# A minibinder against a ribonuclease P protein

The target is the protein component of ribonuclease P from Bacteroidota: MHTFKKSERLCSQKLITELFSKGKSFYINPFKVVWHSTELAVGTPSQLLISVSKRNFKKAVDRNKVKRLIRESFRKNKAPLYEYCKLHEKQCIFMISYNTKIILPYSEIENKIKVILQRLVLEYEKSSK

The starting design is a helical minibinder of 93 residues: QTLLEILIEAAIDGKDNEDLIAVDLFFDMVDVLIEHAEDLAEAEADEGGEGGETPEQIVARFRKEMRAALKKVKKESPALAEQVAEYEEMLDQ

Predicted starting complex, target first:
């Protein structure tokens, strides 16, 4: 079952503040990812913020289409990250920012999201040492 | 100390010290706040925000705070003025 509940969305200004003040970033073109290990009041392994800028897409319908593709890709592929977080009793917050003016095909977005998720696990493993 | 204050200081110091990551993070945060202002405001209102502000009032406050932060970065780091202007236009829409 591939769900993405409201509790998995990063919407807290305090947590967003923490993400940008203490977080680390990496690029998997065309995505920029900012991430931070922190405790969450809710029991979800993570909270995700998806960013698609008005600068790149003037029409809301296009921004929402890109967000939907990213959300679907994350929903289908998040399980390994969630299993890592549960096994190691970790919680995290992160942002995935889409930095291009072209709406990529779903398969290309999904492949990049898979790489991002693998990279997040590797980054957590490095910071835990 | 607020997120905007921390990131304003980091962006100004980062530009002077060639720390482009801090500058990039400041503008990433601005981009997030502009794009998600309504969602963030609704979440804050649902949590019983400060004095029962409406989502519309919270959005107006976010935009005002963002304009102030952009003006401060522009004043303190003229080299960033062109990037600041892009985000000021986004706020005016």
């Amino acid at each position: 079952m591939h769900t993405f509940k409201k509790s998995e969305r990063l919407c807290s200004q305090k947590l967003i503040t923490e993400l940008f003040s203490k977080g680390k970033s990496f690029y998997i073109n065309p995505f920029k990812v900012v991430w931070h290990s922190t405790e969450l009041a809710v029991g979800t392994p993570s909270q995700l913020l998806i960013s698609v800028s008005k600068r790149n897409f003037k029409k809301a319908v296009d921004r929402n289409k890109v967000k939907r593709l990213i959300r679907e890709s994350f929903r289908k592929n998040k399980a390994p990250l969630y299993e890592y977080c549960k096994l190691h009793e970790k919680q995290c917050i992160f942002m995935i920012s889409y930095n291009t003016k072209i709406i990529l095909p779903y398969s290309e977005i999904e492949n990049k999201i898979k790489v991002i998720l693998q990279r997040l696990v590797l980054e957590y493993e490095k910071s835990s040492k | 100390q607020t997120l905007l204050e921390i990131l304003i200081e980091a962006a100004i110091d980062g530009k002077d010290n060639e720390d482009l990551i801090a500058v990039d993070l400041f503008f990433d945060m601005v981009d997030v706040l502009i794009e998600h202002a309504e969602d963030l405001a609704e979440a804050e209102a649902d949590e019983g925000g400060e004095g029962g502000e409406t989502p519309e009032q919270i959005v107006a406050r976010f935009r005002k705070e963002m304009r102030a932060a952009l003006k401060k970065v522009k004043k303190e780091s003229p080299a960033l003025a062109e990037q600041v202007a892009e985000y000021e236009e986004m706020l005016d829409q």

The site centres on a hydrophobic patch, where the target's helical Ile16 and Phe20 meet Leu49 from a strand. Around it lie basic target residues, including Lys6, Lys32 and Arg55. Binder helix 2 covers the patch with Leu25, Met29, Val32, His36 and Leu40, while the other helices touch the margins.

All structures here are computed, and every change in binding is a model's estimate of the interface rather than a measurement. Each mutant is made from the running best, initially the starting design, and replaces it only by ranking higher.

## Helix 2 and the hydrophobic patch

With D28E/V32F, the predicted association of the binder with the target deteriorates. In the starting design, Asp28 forms a salt bridge with target Lys32, and Val32 rests against target Phe20 and Leu49. Enlarging two side chains one turn apart may crowd this region, but the mutant cannot be placed reliably, so its contacts are unknown.

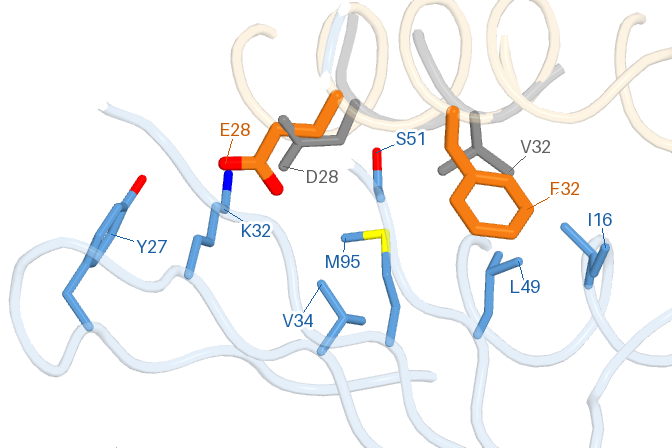
D28E/V32F laid onto the earlier pose, with old side chains gray, new ones orange, and target residues, including Lys32, Leu49 and Met95, blue. Dashes in these pictures mark polar contacts in a single prediction; the description keeps to bonds found in a majority of the models.

The modelled affinity conferred by D28E alone roughly equals that of the running best. Glutamate keeps the salt bridge to target Lys32 and trades contact with Phe20 for contact with Met95 and a hydrogen bond to Ser97. The previous loss therefore seems to require V32F, alone or in combination.

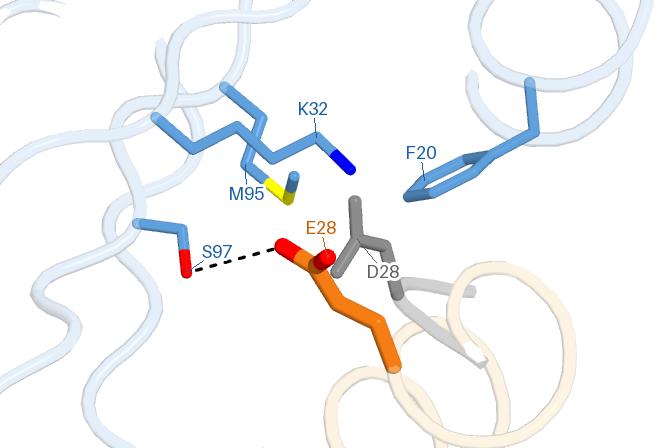
D28E beside target Phe20, Lys32, Met95 and Ser97.

The predicted consequence of L25E/D31E is preserved binding. Binder Glu25 only grazes target Phe20, where leucine made good contact, while Glu31 retains the hydrogen bond to target Ser53. Binder Leu33 also gains contact with target Ile16, which may offset the lost packing.

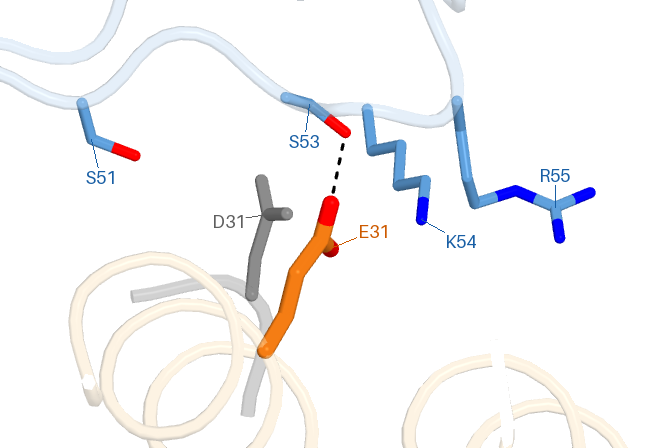
D31E beside target Ser51, Ser53, Lys54 and Arg55.

With D28P/L40T, the computed association seems to hold. Binder Pro28 touches target Met95 in place of Phe20 and Lys32, and Thr40 gives up leucine's contacts with target Cys11 and Ile16. Binder His36 leaves target Leu49, while binder Ile6 gains target Thr17. These contacts do not explain the tolerance, especially as proline usually strains a helix.

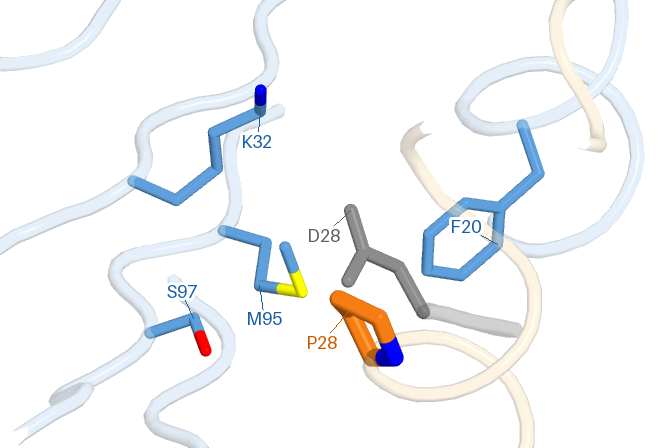
D28P beside target Phe20, Lys32, Met95 and Ser97.

The affinity predicted for M29N/H36F trails that of the running best. Binder Met29 ordinarily lies against target Phe20, while His36 touches target Leu49 and hydrogen bonds to the backbone of Ile50. Asparagine offers less nonpolar surface, and phenylalanine cannot make that bond. Either could matter, but there is no dependable model of the complex to consult.

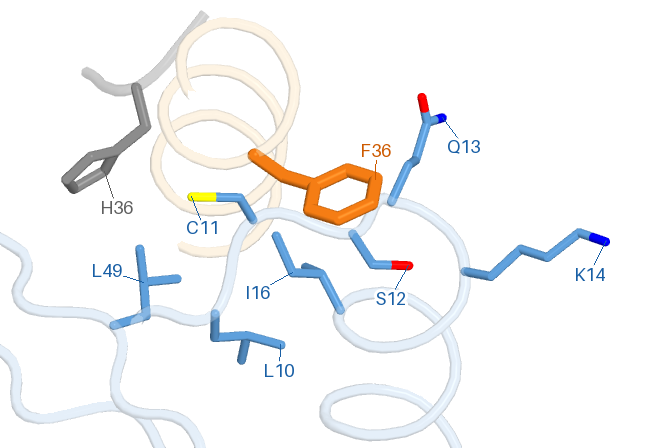
H36F laid onto the earlier pose, near target Cys11, Gln13, Ile16 and Leu49.

## The margins of the site

The expected consequence of D24T/M90Y is preserved binding. Binder Asp24 only brushes target Tyr27 and Lys32, and threonine remains just as peripheral. On helix 4, Tyr90 leans on target Lys54 as methionine does, suggesting that either large side chain can serve there.

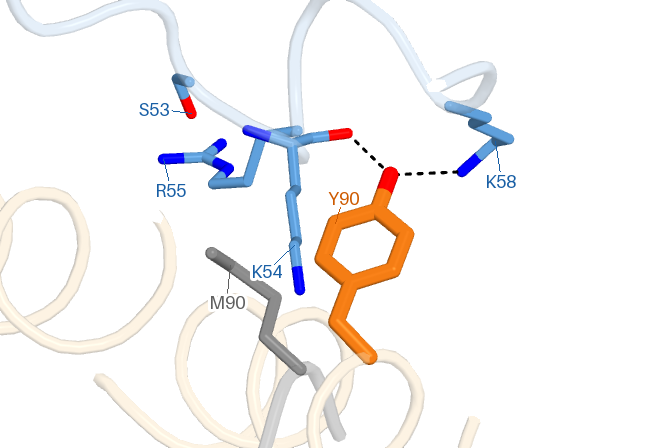
M90Y beside target Ser53, Lys54, Arg55 and Lys58.

With Q1P, the modelled association appears unchanged. This is the binder's first residue, in a loop, and neither glutamine nor proline makes lasting contact with the target.

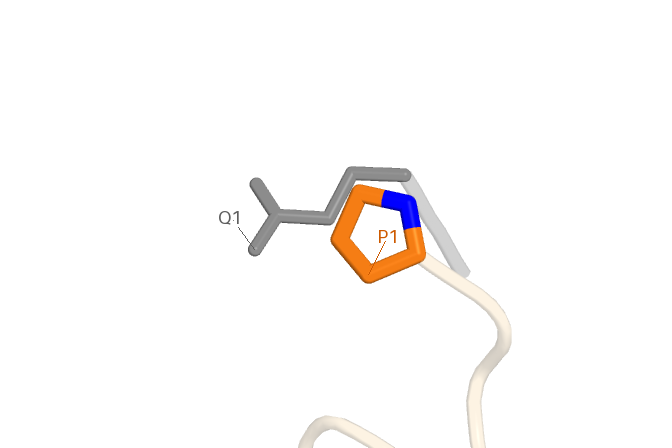
Q1P, with no target residue close enough to be drawn.

## The surface around Phe20 and Leu49

The computed affinity of L25Y/M29Q falls below that of the running best. Both original side chains lie against target Phe20, and the mutant has no trustworthy placement. A bulkier residue at 25 or a polar amide at 29 could disturb the nonpolar cover over that ring.

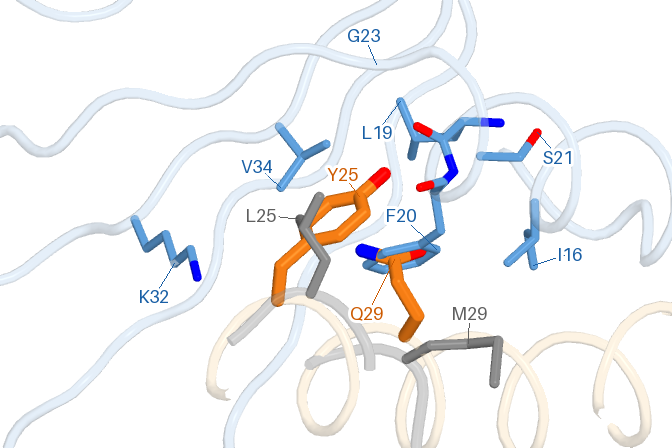
L25Y/M29Q laid onto the earlier pose, near target Ile16, Phe20, Ser21 and Val34.

The predicted consequence of I21L/M29E is weakened binding, again with an uncertain bound arrangement. Binder Ile21 has no stable target contact, so suspicion falls on placing a carboxylate where Met29 meets target Phe20. Asparagine, glutamine and glutamate at 29 all accompany losses, although none is tested alone.

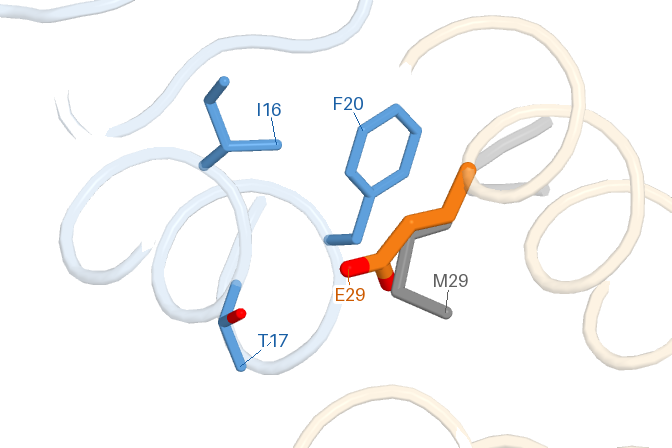
M29E beside target Ile16, Thr17 and Phe20.

With D28V/V32M, the association is predicted to hold. Binder Val28 loses the salt bridge but nestles against target Phe20, Lys32 and Met95. Met32 keeps valine's partners and adds target Ile16 and Met95, and binder Ile6 gains target Thr17. Wider nonpolar contact may compensate for the missing charge pair, but it brings no net gain.

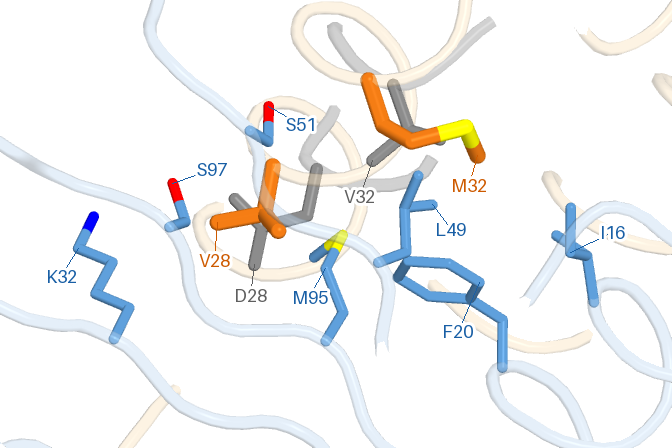
D28V/V32M among target Ile16, Phe20, Lys32, Leu49 and Met95.

The modelled affinity conferred by V32F/L40M about matches that of the running best. Binder Phe32 keeps target Leu49 but loses Phe20, and Met40 keeps target Ile16 while exchanging Cys11 for Gln13. Binder His36 also loses its contact with Leu49. Phenylalanine can thus be accommodated at 32, and its effect seems to depend on the accompanying mutation. The starting design remains the running best.

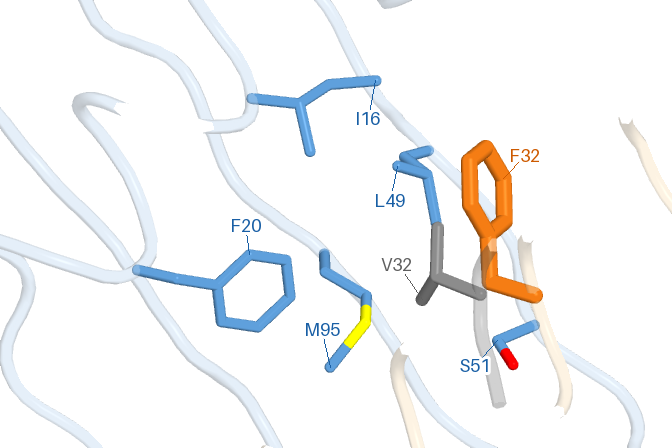
V32F among target Ile16, Phe20, Leu49, Ser51 and Met95.

## The target's Cys11 loop and adjoining helix

The predicted consequence of L7M/A43H is strengthened binding, and this mutant becomes the running best. Binder Ala43 scarcely reaches target Cys11, whereas the larger histidine lies against both Cys11 and Ser12. On helix 1, Met7 loses leucine's faint contact with target Phe20, and elsewhere binder Tyr87 gains a hydrogen bond to target Arg55. Better coverage of the loop is a plausible cause, though the two mutations are not separated.

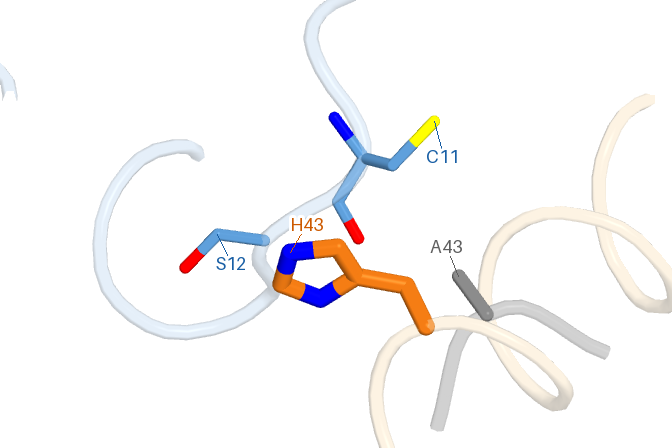
A43H beside target Cys11 and Ser12.

With L3V/L20Y added, the computed association seems to hold. The shorter Val3 keeps contact with target Thr17 but loses Gln13, which suggests that the latter contact is dispensable. Binder position 20 makes no persistent contact as either leucine or tyrosine. Neither mutation is kept.

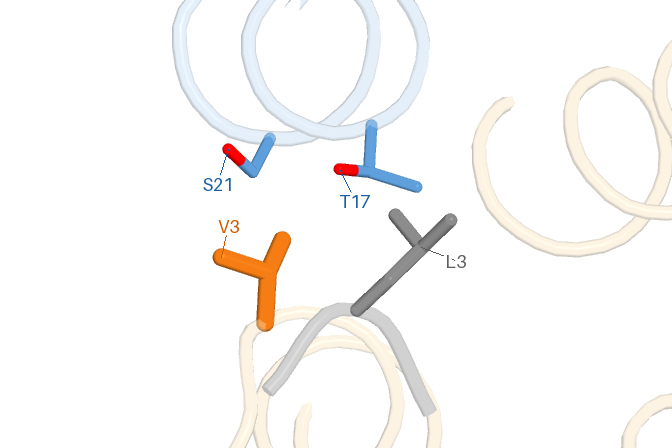
L3V near target Thr17 and Ser21, with the old binder laid onto the new pose.

The affinity expected from M29Y trails that of the running best. Tyrosine still meets target Phe20, but the binder shifts. Its Leu3 gains target Ser21, while His36 leaves target Leu49, and both Leu40 and His43 leave target Cys11. In this background, fitting the larger ring appears to cost contacts farther along helix 2, and methionine stays.

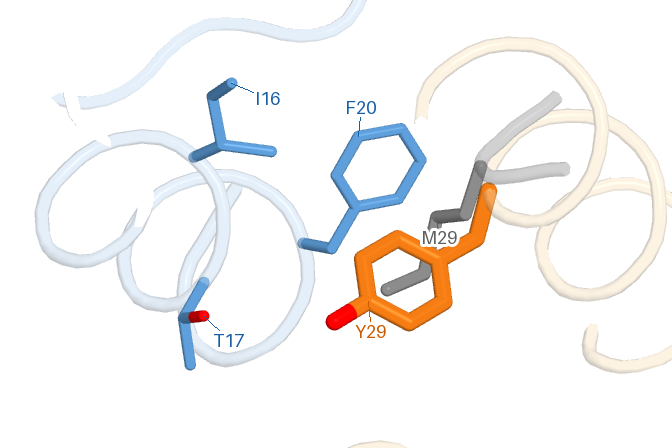
M29Y beside target Ile16, Thr17 and Phe20.

## Helix 2 from the charged rim to the centre

The modelled consequence of D31E/D46E is strengthened binding, and both mutations join the running best. Binder Glu31 keeps the hydrogen bond to target Ser53 and adds a salt bridge with Arg55. Glu46 restores a salt bridge to target Lys6, which Asp46 makes in the starting design but lacks after L7M/A43H. Binder Glu35, meanwhile, loses its pairing with target Lys67. An extra methylene probably helps each new carboxylate reach its partner. Neither mutation can take sole credit, and D31E brings no gain in its earlier pairing with L25E.

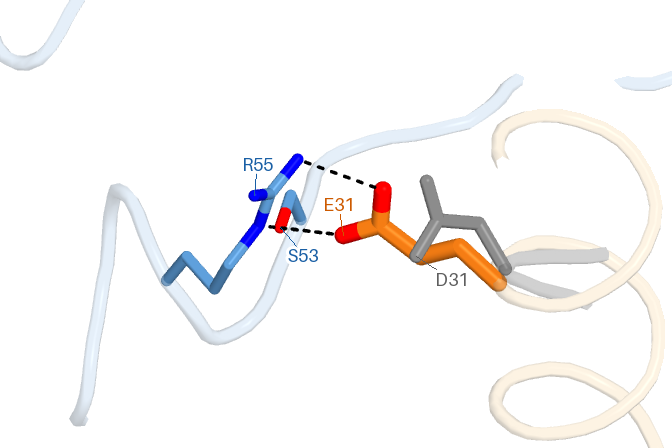
D31E near target Ser53 and Arg55, with the old binder laid onto the new pose.

With E31S/E35L, the predicted association deteriorates. Binder Ser31 loses glutamate's links to target Ser53 and Arg55. Leu35 merely skims target Val52, whereas Glu35 rests against Lys54. Removing two acids beside a basic loop probably costs both direct contacts and general electrostatic attraction.

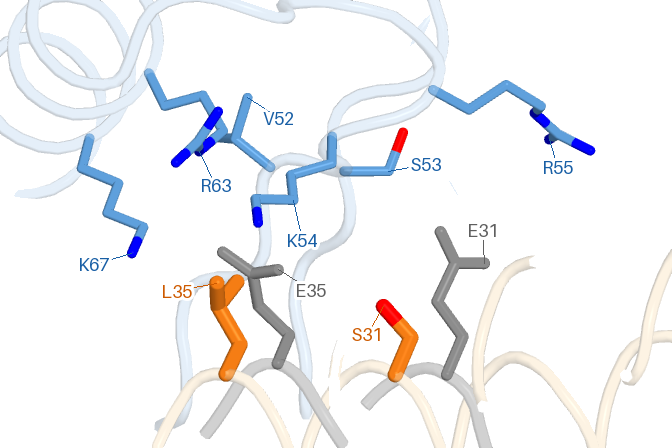
E31S/E35L near target Val52, Ser53, Lys54, Arg55, Arg63 and Lys67.

The computed affinity of H36N/H43A falls short of that of the running best. Binder Asn36 loses target Leu49, and Ala43 is again almost out of reach of target Cys11. As the binder shifts, its Asp24 pairs with target Lys32 and Arg55 and its Met29 gains Ile16, but its Leu3, Met7 and Asp28 lose target Glu18, Ser21 and Phe20, respectively. One or both histidine rings may help keep helix 2 seated, and both are retained.

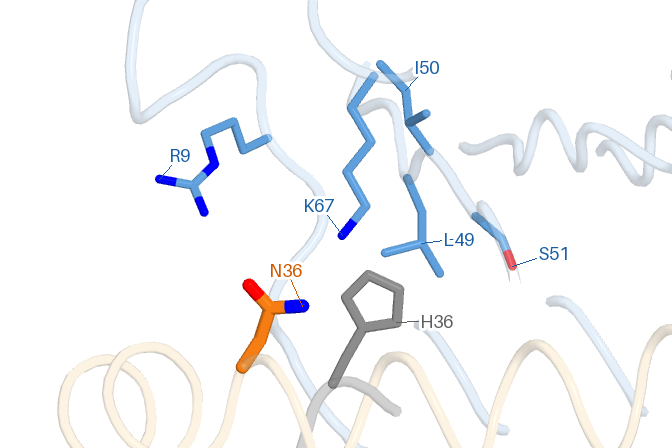
H36N near target Arg9, Leu49, Ile50, Ser51 and Lys67.

The predicted consequence of M29Y, now made in the presence of D31E/D46E, is greatly strengthened binding, and the mutation is kept. Here binder Met29 already touches target Thr17 as well as Phe20. Tyrosine keeps both, adds Ile16 and hydrogen bonds to Thr17. Binder Leu25 gains target Val34 and Met90 gains target Arg55, while binder Leu33 gives up Ile16.

The two M29Y mutants differ only by D31E/D46E, yet the same substitution has opposite effects. A reasonable inference is that the glutamates seat helix 2 where tyrosine can use both its ring and its polar character without dislodging the rest of the helix.

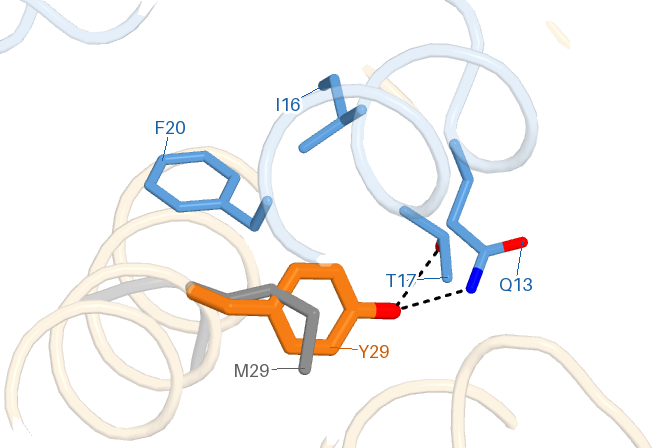
M29Y beside target Gln13, Ile16, Thr17 and Phe20.

## The interface as a whole

The best design carries L7M/M29Y/D31E/A43H/D46E. It has a confidently modelled interface and ranks far above the start in predicted binding.

Its sequence is: QTLLEIMIEAAIDGKDNEDLIAVDLFFDYVEVLIEHAEDLAEHEAEEGGEGGETPEQIVARFRKEMRAALKKVKKESPALAEQVAEYEEMLDQ

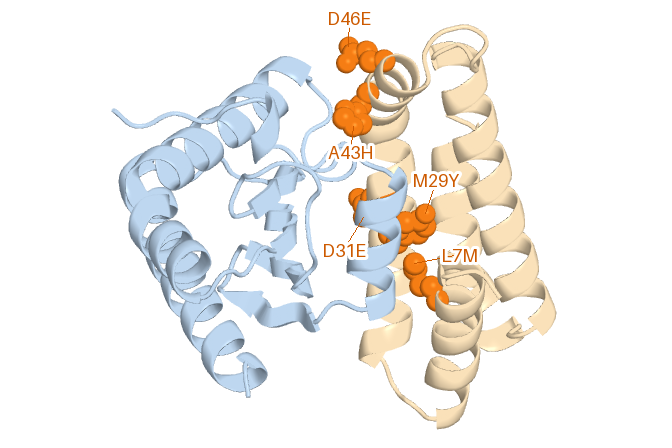
The whole final complex, with the target pale blue, the binder pale orange and side chains that differ from the start as orange spheres.

The predictions favor a helix that lays a largely nonpolar face across target Ile16, Phe20 and Leu49. Binder Tyr29, Val32, His36 and Leu40 supply that face, and His43 extends it to target Cys11. Position 29 appears especially sensitive and calls for a large, mostly hydrophobic side chain: methionine serves, and tyrosine is preferred only once Glu31 and Glu46 are present. Around the patch, the predictions favor acids long enough to reach the basic rim, with Glu31 meeting target Ser53 and Arg55, Glu35 meeting Lys54, and Glu46 meeting Lys6.

Binder positions 1, 3, 20, 24, 28 and 90 have some latitude, as do 25, 32 and 40 in certain pairings. The models argue against an amide or acid at 29, combining Glu28 with Phe32, removing the acids at 31 and 35 together, and shrinking both histidines at 36 and 43. Above all, they favor choosing the central side chain together with the charged residues at the rim.